Antibody edits against a Ramlibacter phosphoglycerate mutase

The target is phosphoglycerate mutase from Ramlibacter: MTRLLLLRHAAHDLAGRALAGRLPGLGLNALGRQQAQALVEPLLRQSVQVVCASPQQRARETALPLANRLGVEVAVAPEFDEIDFGEWTGQEFGQVRDRHPGLWDGWVHRRSQATPPGGEPFARVAERVQAGVQRLAREHPDEVVLVASHADVIKATLATHLGLSLDRLEGFEIACGSLSVLEVGAQGSQVKLVNGVYF

The starting antibody Fv, numbered sequentially along each chain, is: VH: EVQLQQSGPVLVKPGASVKISCKASGYNLKYSYSHWVRQSNGKSLEWIGRIYIFNGKTSYKHNFKDKASLTVDKSSSTAYMELHSLTSEDSAVYYCARLPEMYWGQGTTLTVSS VL: QAVVTQESALTTSPGETVTLTCRSSTGIAANNALANWVQEKPDHLFTGLIAGTSYRFPGVPARFSGSLIGDKAALTITGAQTEDEAIYFCALDDGIYIVFGGGTKLTVL

Modelled complex:
């Protein structure tokens, strides 16, 4: 069994306000850096052996204090990158909703068929995270692997293994700095924790 | 305590190839990169590339893609850098390093002289 | 290709606060880069100080701190000591490549 610890990056200045997406240079704010440090002791108690992160700066920053404590490096896992929001990148939620109400409605209620204009189809996100889970399970068959990633990416991962429709992702929350746990083996998978906070 | 022990100094002629070793001891670092850096005359440092000890995946700085080849022997905890088609411009001290703790080997002096 | 620039030399006195800076020709934020700081003492003795822009390694004295000020990485030594006389390199890590600066020679008189 592979034990995947899915960690949403810690706080940054756009969290809860805008579609940060793949904006370059968006790192953790002061609170987020405090959160990343506070995660070290709880995550050590989870017996983490491998540390991975999305390519985004905020995800790498979130994983780094634990990696330093373990004497390992943060390995970049592109499968768990944030969605490419295309034209929505950097825009506030209300602006997107007001300017593109039909597309926004599809994003909220029919995510499985949604594509931000010029961006990545959400179905593609679901495909690549499943490929990432399979790769990590193959590479680390009896290990504990931390993956620092993003709310919607983690939701897509969990929904697949829960049998939850991608159209129902608004039914639960993945908070900044939260831990979700997925166990994966040859005979199936089990979600062990959703949106756990240890601070 | 982590120790990185590099192979000894090398004197070669232009056109030769050399292989530098970096053996780790102290604890298992298989989920880390072996980084390679050179320091030329005048104290400048150049990152050459890295290899992930666990799976042997490499990344190289663009100007070193054809100059360096990184390998790893996981069973002996030894990383290797092979340098090709050497010129006098390649004379430097070469280091292996393990991050995130910034452990550095003692360096390997390479002299390319006709 | 990015060029990473540091002060070539700085002089300070014991007890003073000194700040070393590190700038990229292509931008630190624009490249999602994190700064690492390495100290070189005589006889090529390298010691890692800071990773991830602000994370001090265990065992590194608390007088060393790292930060990002504007689009520069900064290493601040609060209360410099004579043993801090060394060459300090920054290395910018974008998750794919690492680029070293030219190093700052710090003299403590």
């Amino acid at each position: 069994m592979t034990r995947l610890l899915l960690l949403r990056h810690a706080a940054h200045d756009l969290a809860g306000r805008a579609l940060a997406g793949r904006l370059p240079g968006l790192g953790l704010n002061a609170l987020g850096r405090q959160q990343a440090q506070a995660l070290v002791e709880p995550l050590l108690r989870q017996s983490v052996q491998v540390v991975c992160a999305s390519p985004q700066q905020r995800a790498r920053e979130t994983a780094l204090p634990l990696a330093n404590r373990l004497g390992v490096e943060v390995a970049v896992a592109p499968e768990f990158d944030e969605i490419d929001f295309g034209e929505w990148t950097g825009q506030e939620f209300g602006q997107v909703r007001d300017r593109h109400p039909g597309l926004w409605d599809g994003w909220v209620h029919r995510r499985s068929q949604a594509t931000p204009p010029g961006g990545e189809p959400f179905a593609r996100v679901a495909e690549r995270v499943q490929a990432g889970v399979q790769r990590l399970a193959r590479e680390h068959p009896d290990e504990v692997v931390l993956v620092a990633s993003h709310a919607d990416v983690i939701k897509a991962t969990l929904a697949t293994h829960l049998g939850l429709s991608l159209d129902r992702l608004e039914g639960f929350e993945i908070a900044c700095g939260s831990l979700s746990v997925l166990e994966v083996g040859a005979q199936g998978s089990q979600v062990k924790l959703v949106n756990g906070v240890y601070f | 305590e982590v120790q990185l022990q590099q192979s000894g100094p090398v004197l070669v002629k232009p056109g030769a190839s050399v292989k530098i070793s970096c053996k780790a001891s102290g604890y298992n670092l298989k989920y880390s990169y072996s980084h390679w850096v050179r320091q030329s005359n005048g104290k400048s440092l150049e990152w050459i590339g890295r290899i992930y000890i666990f799976n042997g995946k490499t990344s190289y700085k663009h100007n070193f893609k054809d100059k360096a080849s990184l390998t790893v022997d996981k069973s002996s905890s030894t990383a290797y850098m092979e340098l090709h088609s050497l010129t006098s411009e390649d004379s430097a001290v070469y280091y292996c390093a393990r991050l995130p703790e910034m452990y550095w080997g003692q360096g390997t002096t390479l002299t390319v002289s006709s | 290709q990015a060029v990473v620039t540091q002060e070539s030399a700085l002089t300070t006195s014991p007890g003073e606060t000194v700040t070393l800076t590190c700038r990229s020709s292509t931008g630190i934020a624009a490249n999602n880069a994190l700064a690492n700081w390495v100290q070189e003492k005589p006889d090529h003795l390298f010691t890692g100080l800071i990773a991830g822009t602000s994370y001090r390694f265990p065992g590194v004295p608390a007088r060393f701190s790292g930060s990002l000020i504007g689009d520069k990485a900064a290493l601040t030594i609060t209360g410099a000591q004579t043993e801090d006389e060394a060459i300090y390199f920054c290395a910018l890590d974008d998750g794919i490549y690492i680029v070293f600066g030219g190093g700052t020679k710090l003299t403590v008189l």

All structures and outcomes here are computed predictions, untested by experiment.

The first mutant combines heavy-chain Y31K with light-chain S54A. Tyr31, in CDR-H1, lies against target Gln49, Val50, Val72, His140 and Glu143, hydrogen-bonding to the last, while Ser54 grazes target Arg33. This variant is predicted to bind far less tightly than the running best, the starting design. Lys31 forms a salt bridge with Glu143 but otherwise packs only against Val50, and Ala54 makes no lasting contact. A charge pair probably cannot replace the ring's broad packing.

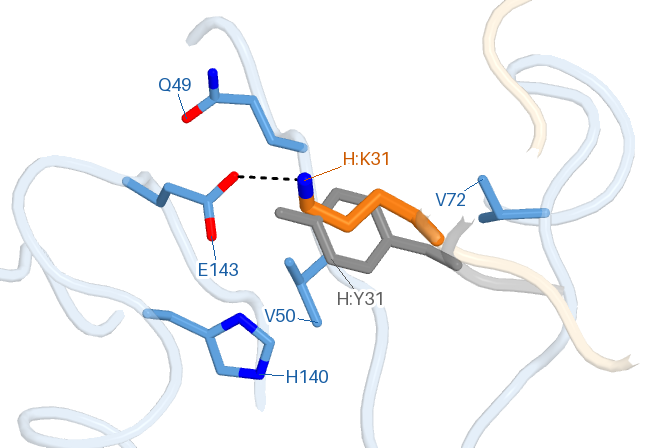
Heavy-chain Y31K beside target Val50, His140 and Glu143, with the old side chain gray, the new one orange and target residues blue. Only one of the repeated predictions is pictured each time, with dashes for its possible hydrogen bonds; the description keeps to bonds found in a majority of the models.

Heavy-chain Y31R changes the same tyrosine, alongside heavy-chain P100T in CDR-H3, where proline rests on target Val72 and Glu73. With these edits in place, the binder is expected to underperform the running best. Arg31 reaches both valines and pairs with Glu143 but loses His140, and Thr100 only brushes Glu73. Arginine seems an incomplete substitute for the ring.

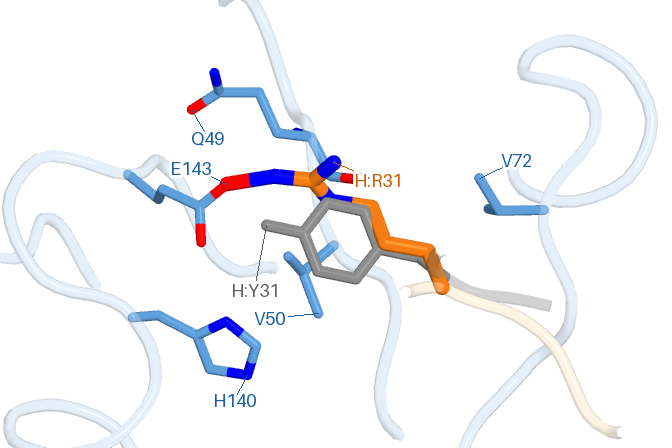
Heavy-chain Y31R near target Val50, Val72, His140 and Glu143.

Heavy-chain P100G removes that proline, and light-chain Y55N replaces a CDR-L2 tyrosine that covers target Gln37, Leu64 and Pro65 and hydrogen-bonds to the Glu61 backbone. The estimated affinity is close to that of the running best. Both new residues make only glancing contact, while heavy-chain Tyr33 and Tyr52 settle against target Ala75, perhaps compensating.

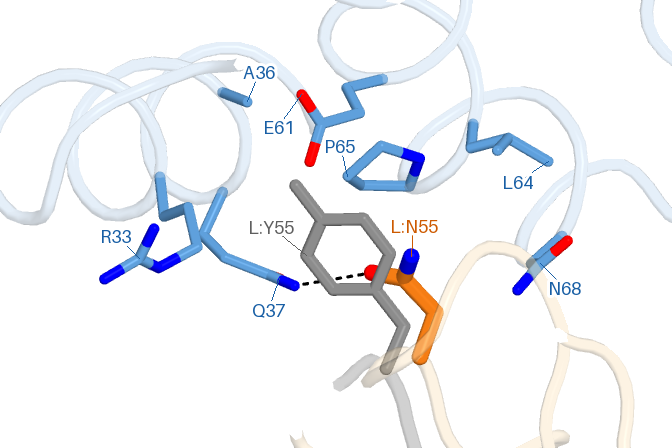
Light-chain Y55N near target Gln37, Leu64 and Pro65.

Heavy-chain Y31W enlarges the ring beside target His140. It comes with heavy-chain Y27F and light-chain G52N, at positions that skim target Gly71 and Leu64, respectively. Together they are a large predicted loss for binding. The mutant cannot be placed reliably on the target, so contacts offer no explanation.

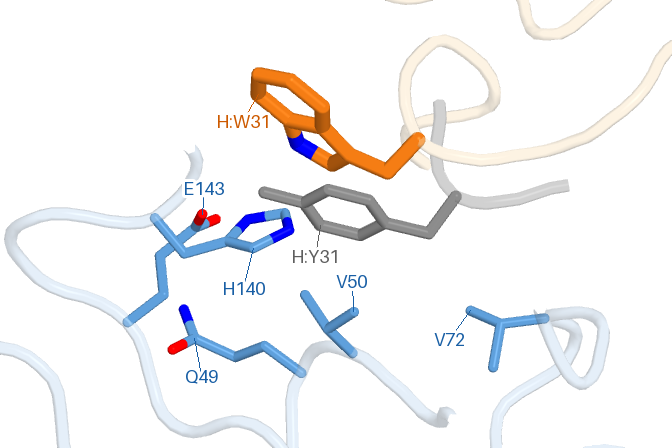
Heavy-chain Y31W overlaid on the earlier pose, near target Val50, His140 and Glu143.

Heavy-chain Y33F removes the hydroxyl from a ring lying against target Glu73, and light-chain Y55E replaces the tyrosine over target Leu64 and Pro65. This variant is predicted to bind about as tightly as the running best. Phe33 keeps Glu73 and adds Ala75, while Glu55 hydrogen-bonds to target Gln37 and still touches Leu64. Light-chain position 55 apparently does not require a ring.

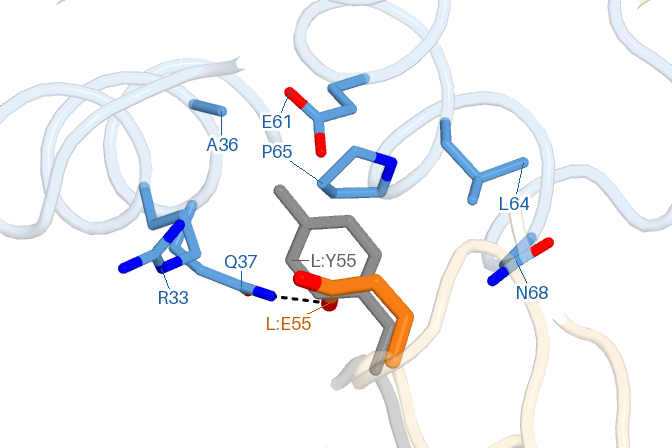
Light-chain Y55E near target Gln37, Leu64 and Pro65.

Heavy-chain L29S alters a residue with no lasting target contact, and light-chain A30M lengthens one that grazes target Pro24. With both in place, the binder is expected to fall far short of the running best. No dependable pose emerges. Leu29 may support CDR-H1 from within, or methionine may crowd the interface.

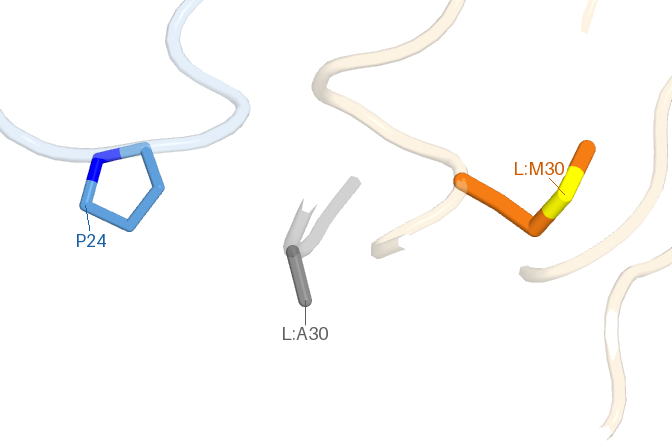
Light-chain A30M overlaid on the earlier pose, beside target Pro24.

Heavy-chain Y27F, near target Gly71, is next paired with heavy-chain Y31R, at the ring between target Val50 and His140. The estimated affinity is lower than that of the running best. Phe27 still skims Gly71, whereas Arg31 keeps only target Gln49 and a salt bridge to Glu143. Lost packing at position 31 is again the likely cause.

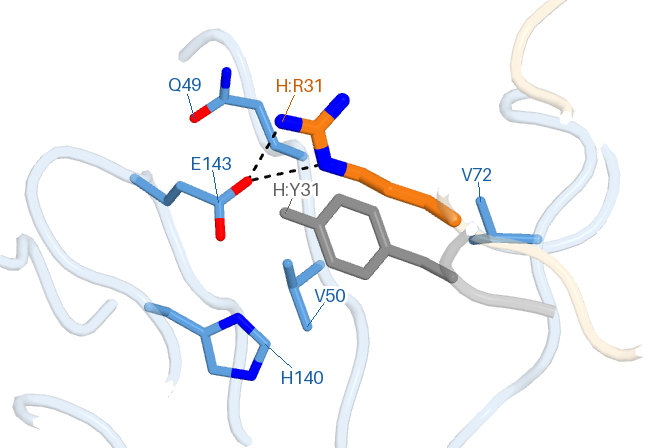
Heavy-chain Y31R near target Gln49, Val50, His140 and Glu143.

Heavy-chain Y33K replaces the ring on target Glu73, and heavy-chain E101S shortens a residue that brushes target Asn68 and Gly71. The pair is a predicted loss for binding. Lys33 forms a salt bridge with Glu73, but Ser101 loses touch with the target and heavy-chain Pro100 slips off Glu73. Since phenylalanine is tolerated at position 33, the ring may matter more than charge.

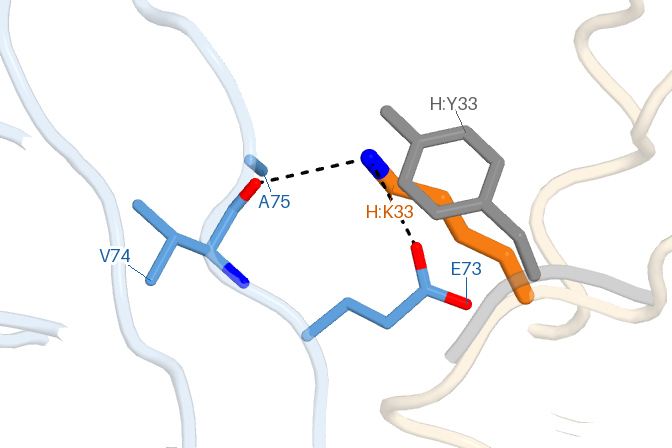
Heavy-chain Y33K beside target Glu73, Val74 and Ala75.

Heavy-chain Y31W, at the tyrosine bonded to target Glu143, now accompanies light-chain G95E, in CDR-L3 near target Arg60 and Val76. This variant is predicted to bind far less tightly than the running best. Like the other Trp31 mutant, it has no reliable pose, suggesting that tryptophan fits poorly, though the partner edits could contribute.

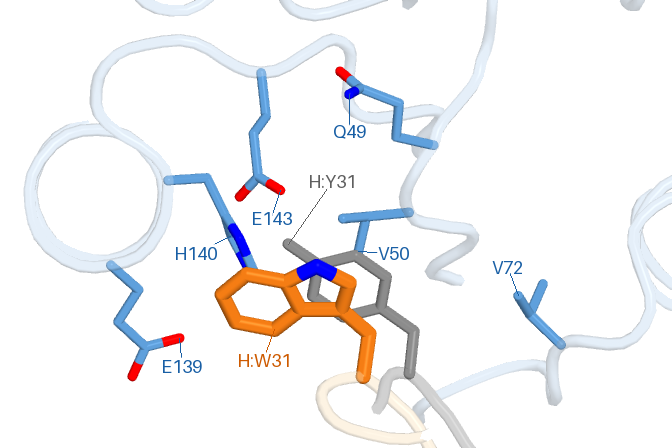
Heavy-chain Y31W overlaid on the earlier pose, near target Val72, His140 and Glu143.

Heavy-chain F54H changes a CDR-H2 ring lying on target Glu139 and His140, and heavy-chain P100T replaces the proline on target Val72 and Glu73. With these edits, the binder is expected to outperform the running best, and both are carried forward. His54 stays against His140 and hydrogen-bonds to the Glu139 backbone. Thr100 bonds to Glu73 through both its hydroxyl and its backbone, which proline, lacking an amide hydrogen, cannot do. Heavy-chain Tyr33 also bonds to the target's Val76 backbone. These bonds plausibly explain the gain, although Thr100 forms none alongside Y31R and so seems to depend on context.

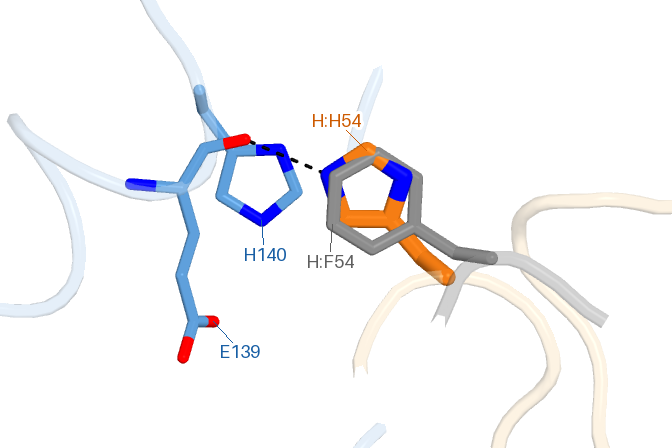
Heavy-chain F54H beside target Glu139 and His140.

Heavy-chain L29P and S32R alter CDR-H1, where Leu29 now grazes target Gly71 and Ser32 rests on target Glu73. The estimated affinity is far lower than that of the running best. Pro29 makes no lasting contact, Arg32 turns to bond with the target backbone at Leu70 and Gly71, and heavy-chain Tyr33 loses its bond to Val76. Either edit could distort the loop.

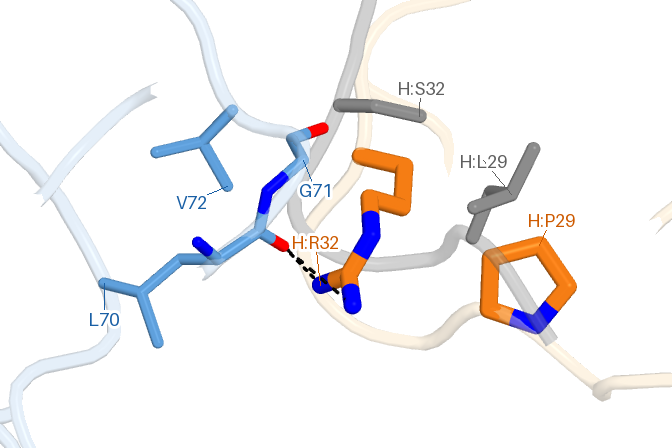
Heavy-chain S32R and L29P near target Leu70, Gly71 and Val72, with the old binder overlaid on the new pose.

Heavy-chain M102R changes a residue away from the target, and light-chain Y55D replaces the ring on target Leu64 and Pro65. The pair is a predicted gain for binding and joins the running best. Arg102 makes no lasting contact, but Asp55 hydrogen-bonds to target Asn68, against which light-chain Phe57 also packs. Heavy-chain Tyr27 gains a bond to the target's Leu70 backbone. A short carboxylate may suit the Asn68 amide, though an indirect effect of Arg102 remains possible.

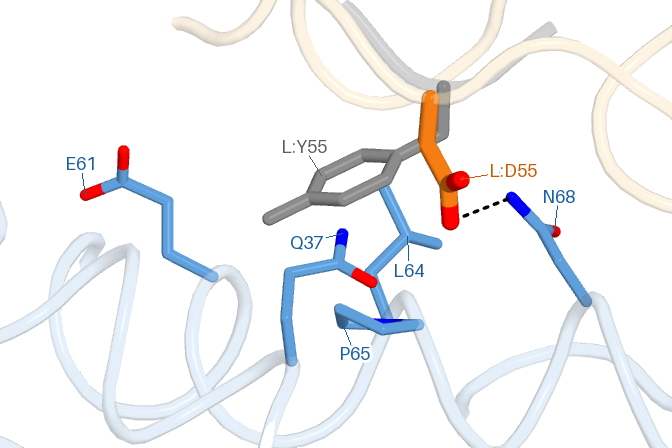
Light-chain Y55D near target Leu64, Pro65 and Asn68.

Heavy-chain Y27L removes the tyrosine that bonds to target Leu70 and lies on Gly71, while heavy-chain R50M replaces an arginine brushing target Val76. This variant is predicted to bind about as tightly as the running best and is not retained. Leu27 only skims Gly71 and Met50 makes no lasting contact, so the Leu70 bond appears dispensable.

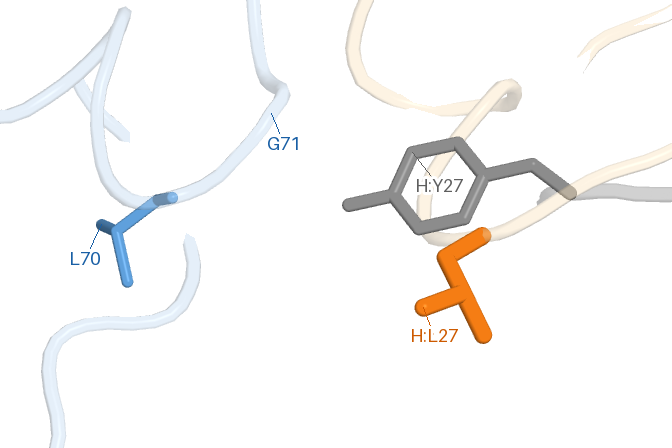
Heavy-chain Y27L beside target Leu70 and Gly71.

Heavy-chain N28T and E101L and light-chain I96T all change residues without lasting target contact. With the three in place, the binder is expected to outperform the running best, and all are kept. None of the new residues engages the target, but heavy-chain Ser32 gains a hydrogen bond to target Glu73 and heavy-chain Thr100 packs against it. The effect is presumably indirect, perhaps through loop shape.

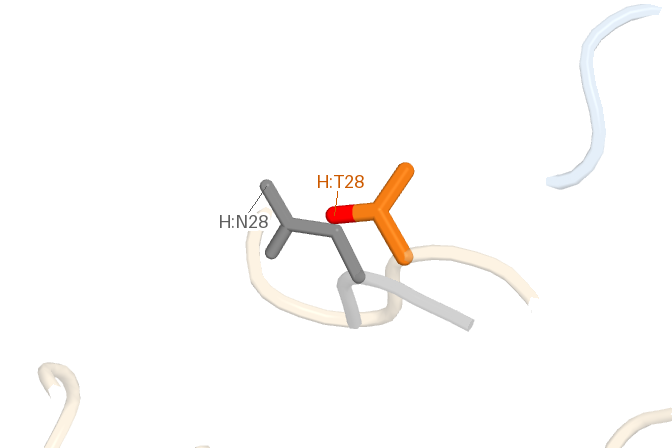
Heavy-chain N28T, with no target residue close enough to draw.

Heavy-chain Y52T removes a ring on target Ala75, light-chain D55L replaces the aspartate bonded to target Asn68, and light-chain G95Y enlarges a glycine near target Arg60 and Val76. The estimated affinity is far lower than that of the running best. Leu55 packs against target Leu64 and Asn68, and Tyr95 against target Pro55, Arg60 and Val76. However, Thr52 loses contact, and heavy-chain Ser32 and Tyr33 lose their bonds to target Glu73 and Val76. The added packing probably cannot offset the lost hydrogen bonds.

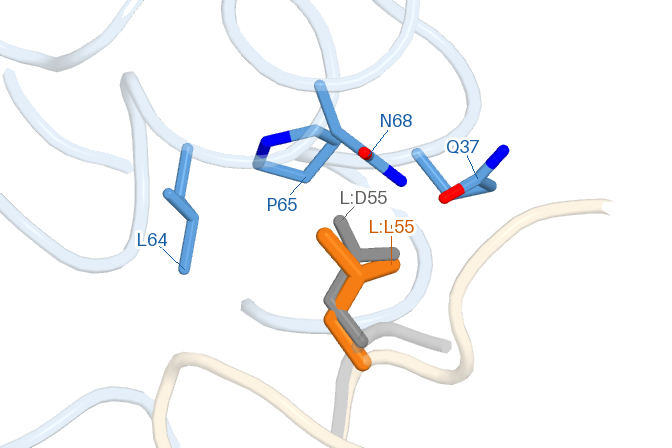
Light-chain D55L near target Leu64, Pro65 and Asn68.

The best design carries heavy-chain N28T, F54H, P100T, E101L and M102R with light-chain Y55D and I96T. It is predicted to bind far better than the start, with a confidently modelled interface, and its sequence is: VH: EVQLQQSGPVLVKPGASVKISCKASGYTLKYSYSHWVRQSNGKSLEWIGRIYIHNGKTSYKHNFKDKASLTVDKSSSTAYMELHSLTSEDSAVYYCARLTLRYWGQGTTLTVSS VL: QAVVTQESALTTSPGETVTLTCRSSTGIAANNALANWVQEKPDHLFTGLIAGTSDRFPGVPARFSGSLIGDKAALTITGAQTEDEAIYFCALDDGTYIVFGGGTKLTVL

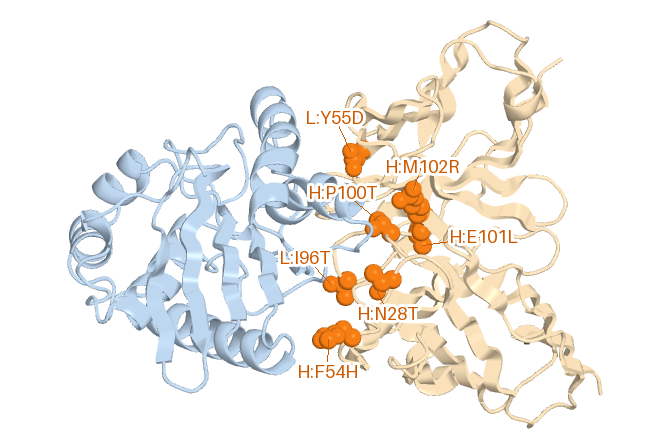
The final complex, with the target pale blue, the binder pale orange and side chains that differ from the start as orange spheres.

The predictions favor a binder that surrounds target Glu73 with hydrogen bonds, here from heavy-chain Ser32, His35, Thr100 and nearby backbone. On the heavy chain they also favor tyrosine at position 31, covering target Val50, Val72 and His140 while bonding to Glu143, aromatic rings at 33 and 52 against target Ala75, and a polar ring at 54 beside target Glu139. On the light chain, they favor aspartate at position 55 facing target Asn68, while the unchanged Ala29, Asn32 and Leu34 hold the target surface around Gly25, Gln57 and Arg60.

The predictions argue against trading heavy-chain Tyr31 or Tyr33 for a salt bridge, placing tryptophan at 31, replacing heavy-chain Leu29, or enlarging heavy-chain Ser32 or light-chain Gly95. Because every mutant combines edits, these preferences remain inferences from groups of changes.